User: The target is bacterial large ribosomal subunit protein uL24: MQKKLHIKIGDTVKAITGESKGQEGTVLGIDREKLRATVEGLNMIKKHVKPSANNPQGSIEELEGTIHISNLMLVANGEATRTGKRLDEKGKLTRYSKKSGEVIK
The starting binder is a nanobody: QVQLQESGGGLVQAGGSLRLSCAASGTDSFIYRMGWYRQAPGKERELVAGIYRNGSTKYADSVKSRFTISRDNAKNTVYLQMNSLKPEDTAVYYCAAIIFIDDYVFYWGQGTQVTVSS

In silico complex, binder last:
């Protein structure tokens, strides 16, 4: 059974703990099994790519490290907020801001 | 295992254009970024352009405004449109897919030669 998450790919989120605390960015991807996300510009790490047949010299890449989703808060209308879920007029489950009560697309 | 098939390289005169394609096959359930790297003789492989799952793009400064990366999710394919080519763009161009499996894992294509003559 797939766990429902408070954030989606493309959301603007704010880190609430760790070295990136207070920084905001757009969700680039989500690992739903480990409950971790990559967020543009946050938790930048250097990854040493080991040599291989198609890259015999290897390389060093700067990539967004993952952040556990519990350490990310959705930013809606410029404000970090917790989210809830409710049925819309068509019976579809949709997110809303607990702070403003407005629907989050 | 992800497999990457590049196409579209070749010889072109300076000022010309080429379009590279990279089709991905195999398991790809968690691609972080797809994109293009290039490597000229005696130089390190460098990122040229990347596209994330959310559609955001990243470009090397040297190709910004001249190259455009795009994707077709239905075909699981990324494209690199290269305009206003210069001799310094001459390199082997490699498609890359970066996937989350316990850590970042890079998959590389075999490379396609782009040669820009003056």
């Amino acid at each position: 059974m797939q766990k429902k998450l408070h954030i989606k790919i493309g959301d603007t989120v704010k880190a609430i703990t760790g070295e990136s605390k207070g920084q905001e960015g757009t969700v680039l991807g989500i690992d739903r099994e480990k409950l971790r996300a990559t967020v543009e510009g946050l938790n930048m790490i250097k990854k040493h790519v080991k040599p291989s047949a198609n890259n015999p010299q290897g390389s060093i890449e700067e990539l967004e490290g993952t952040i556990h989703i519990s350490n990310l808060m959705l930013v809606a209308n410029g404000e970090a907020t917790r989210t809830g879920k409710r049925l819309d007029e068509k019976g579809k489950l949709t997110r809303y801001s607990k702070k403003s009560g407005e629907v989050i697309k | 295992q992800v497999q990457l098939q590049e196409s579209g390289g070749g010889l072109v005169q300076a000022g010309g254009s080429l379009r590279l394609s990279c089709a991905a096959s195999g398991t790809d359930s968690f691609i972080y970024r797809m994109g293009w790297y290039r490597q000229a003789p005696g130089k390190e492989r460098e990122l040229v352009a990347g596209i994330y799952r959310n559609g955001s793009t990243k470009y090397a400064d040297s190709v910004k405004s001249r190259f455009t990366i795009s994707r077709d999710n239905a075909k699981n394919t990324v494209y690199l449109q290269m305009n206003s080519l210069k001799p310094e763009d001459t390199a082997v161009y490699y498609c890359a897919a970066i996937i989350f499996i316990d850590d970042y894992v890079f998959y590389w294509g075999q490379g396609t030669q782009v040669t820009v003559s003056s």
Where does it sit?

Reply: On a surface of strands and loops that includes target Leu28, Ile30, Lys34, Thr38, Lys47 and Glu61 to Glu64, using all three CDR loops and some framework. Numbering is sequential along each chain, not an antibody scheme. All structures here, and every verdict on binding, are computed rather than measured.

User: Taking the start as the reference, does the binder substitution Asp102Asn compromise binding?

Reply: Yes, it is predicted to. In CDR3, Asp102 forms a salt bridge with target Lys34. Asparagine is similar in size but neutral, so the lost charge may be responsible, though the variant has no reliable pose to check.

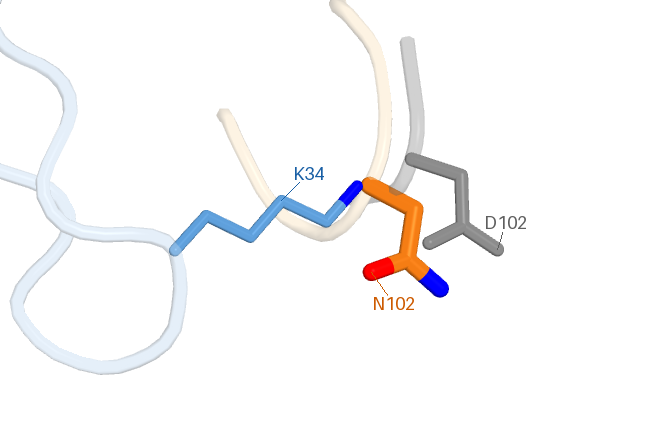
Asp102Asn beside target Lys34, with the old side chain gray, the new one orange and target residues blue. In every panel, a dashed line is a polar contact in that particular model; only those that persist from model to model count as bonds in the text.

User: Would you keep Asp28Ile or drop it?

Reply: Keep it; predicted binding improves greatly, and it becomes the reference. Neither residue at this CDR1 position touches the target steadily, but nearby binder Phe30 gains contact with target Thr38. The benefit may be indirect, through the loop's shape.

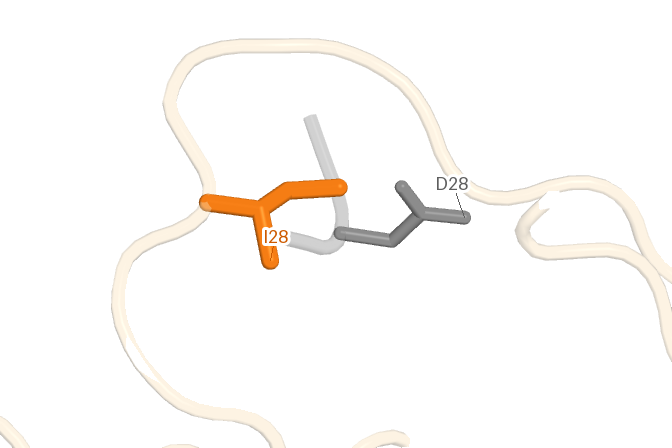
Asp28Ile, with no target residue close enough to draw.

User: Does Ile98Pro weaken or strengthen the grip?

Reply: It weakens it sharply in the prediction. Ile98 in CDR3 rests against target Leu63, and with proline no dependable pose emerges. Proline probably disturbs both that greasy contact and the backbone at the loop's base.

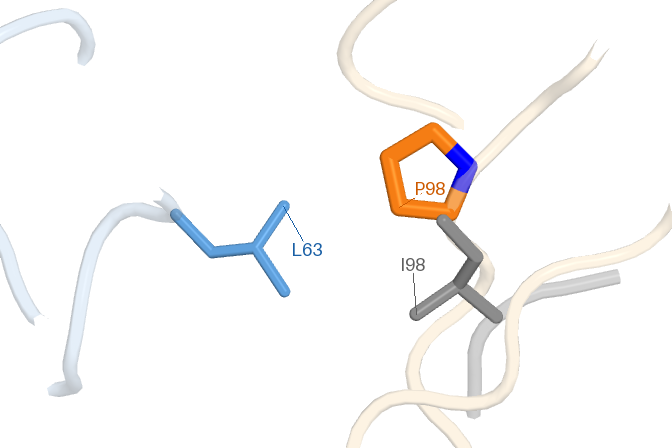
Ile98Pro with target Leu63.

User: Does Ile101Glu cost any binding?

Reply: No, it is predicted to roughly match the reference, which stays. Ile101 in CDR3 hydrogen-bonds to target Lys34 through its backbone. Glutamate only grazes that lysine, without forming the salt bridge their charges might suggest.

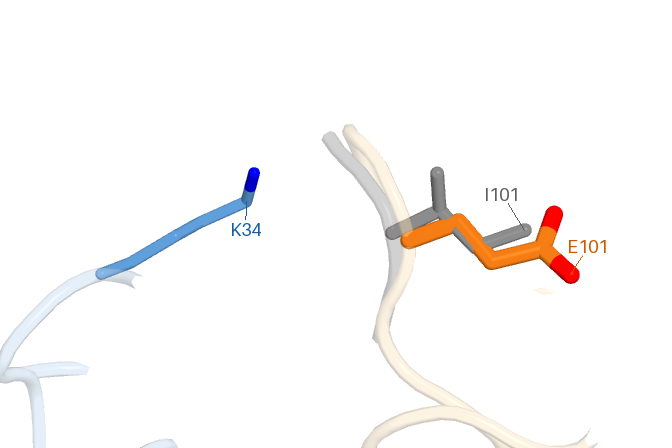
Ile101Glu with target Lys34.

User: Is Ser56Phe one to keep?

Reply: Drop it; predicted binding suffers. Ser56 in CDR2 just brushes target Leu28, while phenylalanine packs against Thr26 and Leu28. Binder Tyr32 and Tyr52 also gain contacts, but Phe30 loses target Gly29, Ile30 and Asp31, which may outweigh the gains.

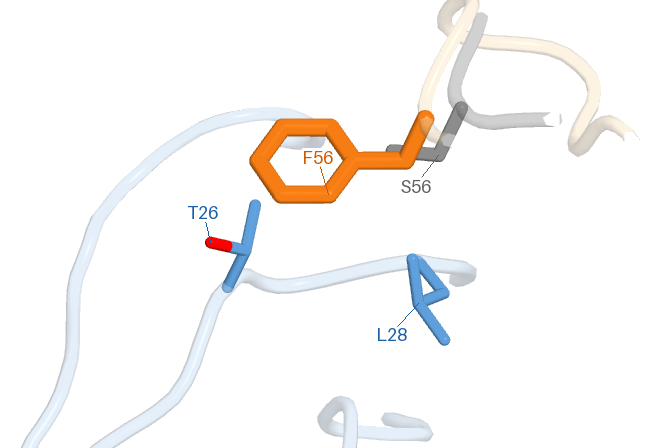
Ser56Phe with target Thr26 and Leu28.

User: Is the grip stronger or weaker with Tyr32Asp?

Reply: Much weaker, as modelled. Tyr32 in CDR1 packs against target Thr38 and Leu63 and hydrogen-bonds to Glu64's side chain and backbone. The variant has no convincing pose; aspartate presumably lacks the ring's reach and may repel Glu64.

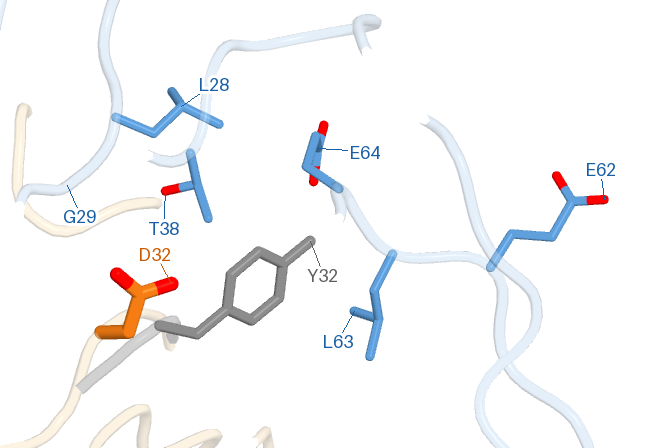
Tyr32Asp among target residues including Thr38, Leu63 and Glu64.

User: Does Ile101Val compromise binding?

Reply: Yes, predicted binding falls. The backbone hydrogen bond to target Lys34 goes, and valine has no steady contact. Since glutamate is tolerated here, side-chain length may matter more than greasiness, but the contacts don't settle it.

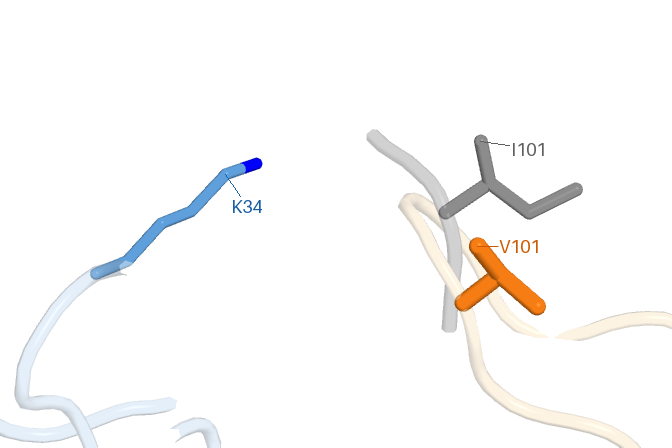
Ile101Val with target Lys34.

User: Would you keep Tyr32Arg?

Reply: No, predicted binding drops steeply. Arginine trades the tyrosine's packing and hydrogen bonds for a salt bridge with target Glu64, in a different pose. With both charges failing here, the aromatic ring's fit seems to be what counts.

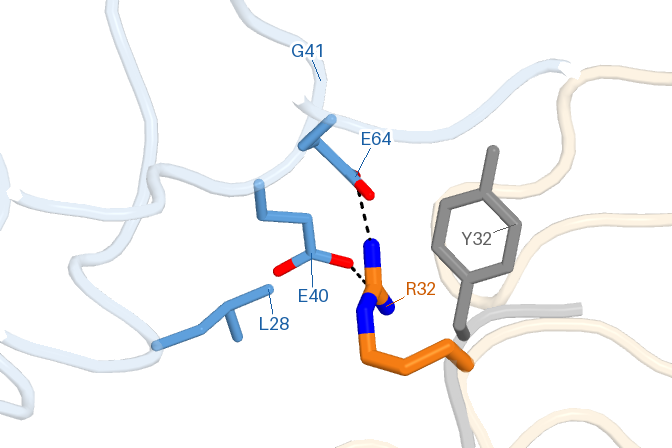
Tyr32Arg with target Leu28, Glu40, Gly41 and Glu64, the old binder laid onto the new pose.

User: What does Tyr52Arg do to the grip?

Reply: It is predicted to weaken it greatly. Tyr52 in CDR2 lies against target Leu28, whereas arginine only skims Glu40, Gly41, Met44 and Glu64. The binder shifts, and despite new contacts elsewhere, its Phe30 leaves target Gly29 to Asp31. The ring on Leu28 probably helps hold the pose.

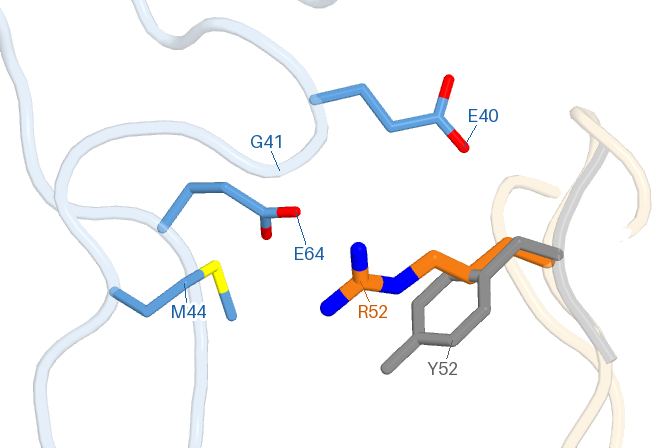
Tyr52Arg with target Glu40, Gly41, Met44 and Glu64, the old binder laid onto the new pose.

User: Does Tyr104Asp hurt binding?

Reply: Yes, severely in the prediction. Tyr104 in CDR3 packs against target Ile45, Lys47, Leu63 and Glu64, and hydrogen-bonds to Lys47 and Glu64's backbone. Aspartate yields no trustworthy pose, likely because a short, charged group cannot cover that largely nonpolar surface.

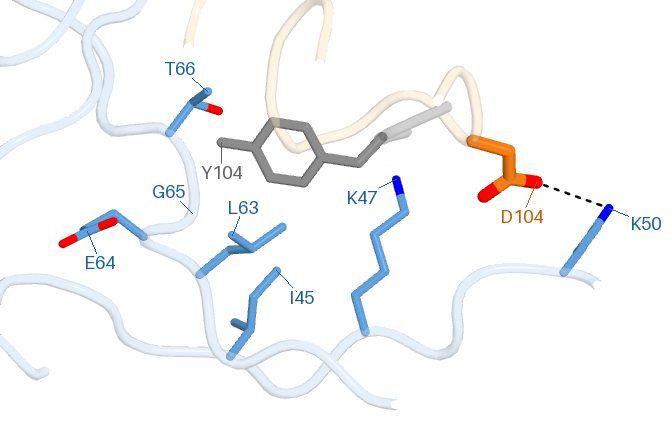
Tyr104Asp among target residues including Ile45, Lys47, Leu63 and Glu64.

User: Should Tyr52Met be kept or dropped?

Reply: Dropped; computed binding is far poorer. Methionine touches target Glu40 instead of Leu28. The pose shifts again, giving binder Lys58 a salt bridge with target Glu62 but costing Phe30 its hold on Gly29 to Asp31. A flexible chain, greasy or charged, seems unable to replace this ring.

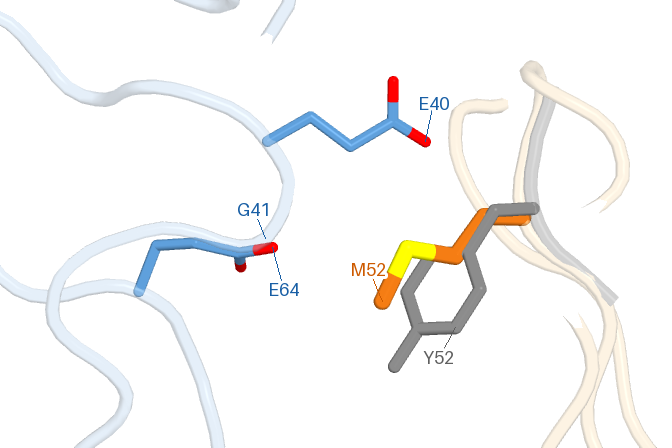
Tyr52Met with target Glu40, Gly41 and Glu64, the old binder laid onto the new pose.

User: Does Phe30Ala tighten or loosen the grip?

Reply: It is predicted to loosen it. Phe30 in CDR1 covers target Gly29, Ile30, Asp31 and Thr38, while alanine makes no lasting contact. Binder Tyr32 also moves from Leu63 toward Leu28, suggesting that the phenylalanine helps position its neighbour.

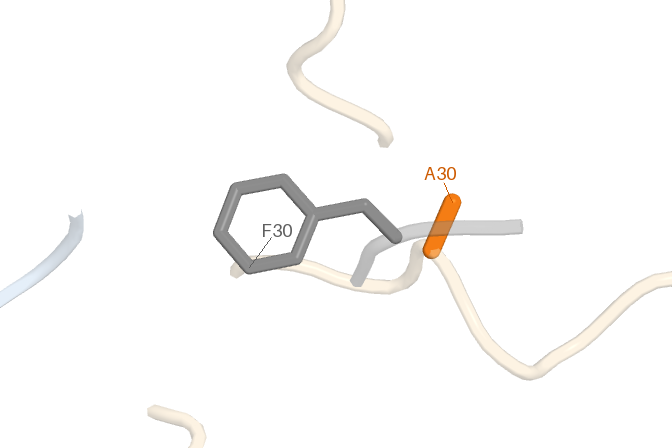
Phe30Ala, the old binder laid onto the new pose, with no target residue close enough to draw.

User: Does Asp103Ile compromise binding?

Reply: Yes, the predicted loss is large. Asp103 in CDR3 forms a salt bridge with target Lys47, while isoleucine finds no steady partner. Binder Phe30 also loses target Gly29 to Asp31, so the charge pair may steady the wider interface.

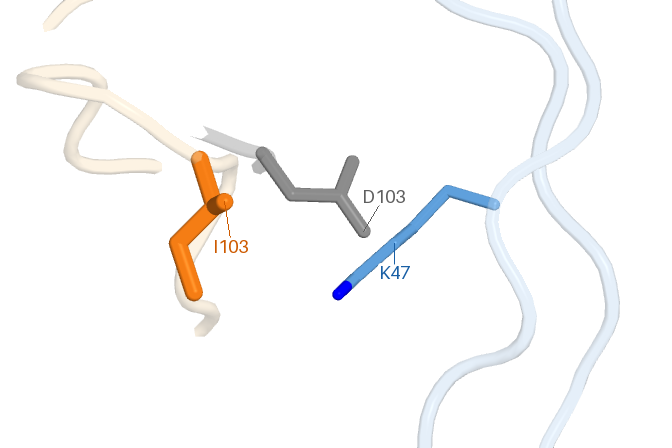
Asp103Ile with target Lys47.

User: Would you keep or drop Arg33Lys?

Reply: Drop it; predicted binding is much worse, with no reliable pose. Arg33 in CDR1 only lightly touches target Glu61 and Leu63, so the contacts don't explain the size of the loss. Positive charge alone is apparently insufficient.

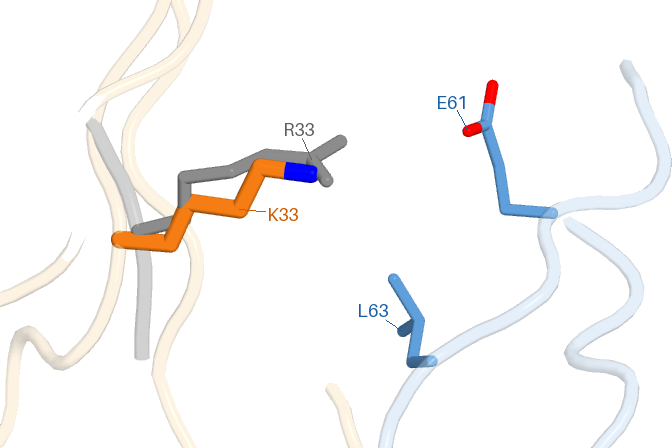
Arg33Lys with target Glu61 and Leu63, the variant laid onto the earlier design's pose.

User: Does Phe30Tyr strengthen or weaken the grip?

Reply: It weakens it in the model. Tyrosine keeps none of the phenylalanine's steady packing on target Gly29, Ile30, Asp31 and Thr38. The added hydroxyl may be too bulky or polar for that spot.

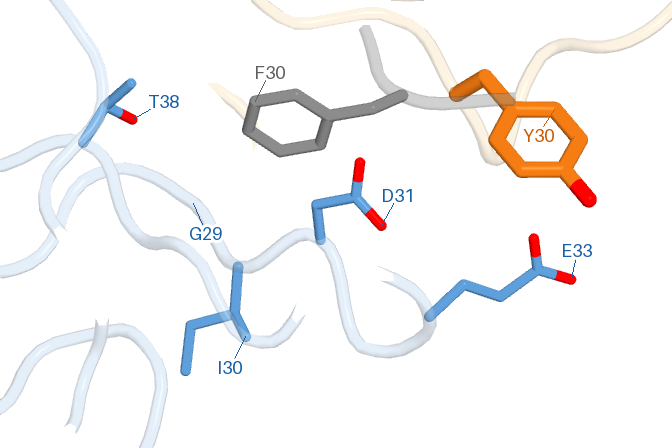
Phe30Tyr with target Gly29, Ile30, Asp31, Glu33 and Thr38.

User: Does Arg53Glu compromise binding?

Reply: No, it is a predicted improvement and becomes the reference, alongside Asp28Ile. Arg53 in CDR2 merely grazes target Ile9, Leu28 and Gly29. Glutamate packs against Ile9 and Gly29, hydrogen-bonds to Ile30's backbone, and pairs backbone to backbone with Leu28. This closer fit to the strand seems to outweigh losses elsewhere, including binder Asp102's salt bridge with target Lys34.

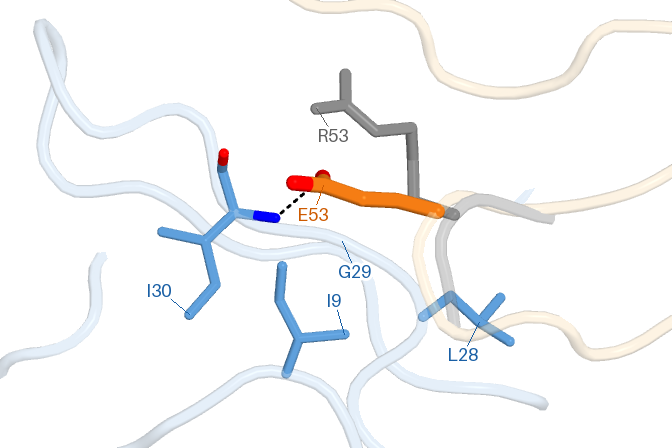
Arg53Glu with target Ile9, Leu28, Gly29 and Ile30.

User: Is Asn54Gly worth keeping?

Reply: No, predicted binding declines. Asn54 in CDR2 packs against target Leu28 and hydrogen-bonds to the backbones of Val27 and Leu28. Glycine retains only the backbone bond to Leu28, and binder Glu53 loses its own. The side chain probably braces this pairing.

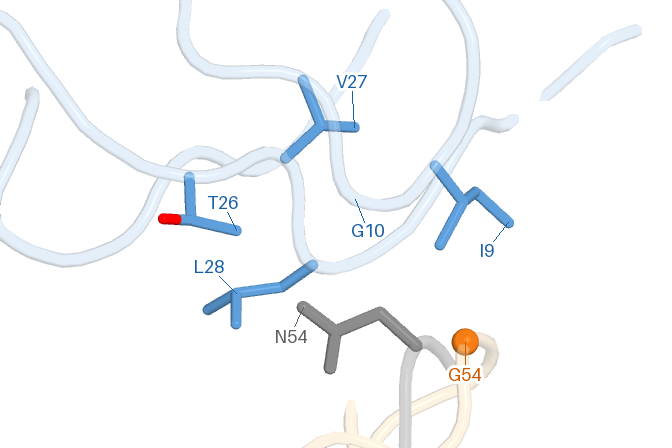
Asn54Gly with target Ile9, Gly10, Thr26, Val27 and Leu28.

User: Does Phe30Gln weaken or strengthen the grip?

Reply: It weakens it greatly in the prediction. Glutamine makes no steady contact where phenylalanine covers target Gly29 to Asp31 and Thr38, and binder Tyr32 slides from Leu63 and Glu64 toward Leu28 and Gly29. As alanine and tyrosine also fall short, this spot seems to prefer a plain nonpolar ring.

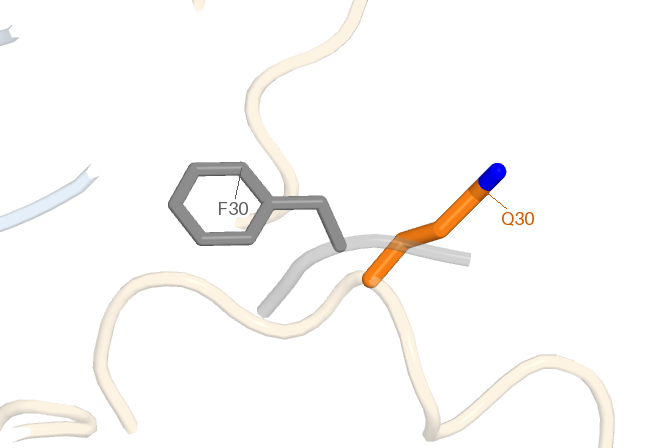
Phe30Gln, the old binder laid onto the new pose, with no target residue close enough to draw.

User: Does Arg33Leu compromise binding?

Reply: Yes, predicted binding decreases. In the current reference, Arg33 forms a salt bridge with target Glu61, whereas leucine has no stable contact. Since lysine also fares poorly, arginine's reach and broad hydrogen-bonding tip may matter beyond its charge.

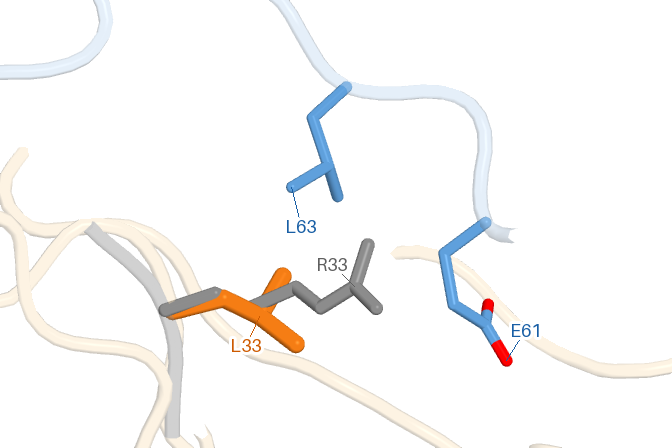
Arg33Leu with target Glu61 and Leu63.

User: Which design comes out best?

Reply: The one carrying Asp28Ile and Arg53Glu. It is predicted to bind far better than the start, with moderate confidence in the modelled interface. Its sequence is: QVQLQESGGGLVQAGGSLRLSCAASGTISFIYRMGWYRQAPGKERELVAGIYENGSTKYADSVKSRFTISRDNAKNTVYLQMNSLKPEDTAVYYCAAIIFIDDYVFYWGQGTQVTVSS

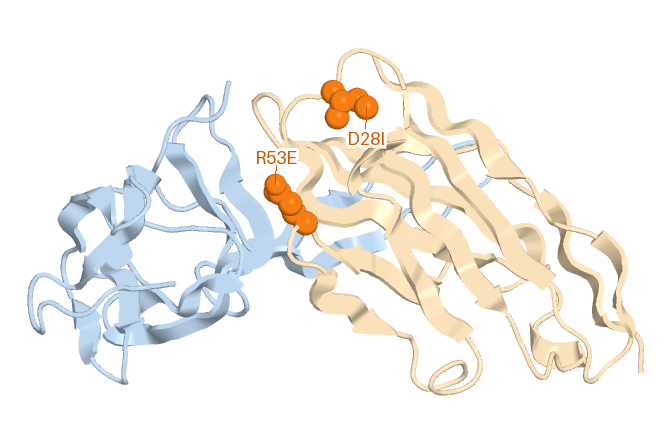
The final complex, with the target pale blue, the binder pale orange and side chains that differ from the start as orange spheres.

User: What does this target want from a binder?

Reply: The predictions favor aromatic rings at four binder positions: Phe30 over target Gly29 to Asp31, Tyr32 against Thr38, Leu63 and Glu64, Tyr52 on Leu28, and Tyr104 on Ile45 and Leu63. Nonpolar Ile98 adds packing on Leu63.

Around these, they favor binder Glu53 and Asn54 hydrogen-bonding to the target backbone from Val27 to Ile30, Asp103 opposite target Lys47, and Arg33 opposite target Glu61. In the binder, isoleucine beats aspartate at 28, aspartate beats asparagine at 102 on the starting design, and 101 accepts isoleucine or glutamate better than valine.

They argue against replacing those rings with small, charged or flexible side chains, putting proline at 98 or phenylalanine at 56, and assuming that lookalikes such as tyrosine at 30 or lysine at 33 are safe. New contacts that come at the expense of Phe30's packing consistently accompany weaker predicted binding.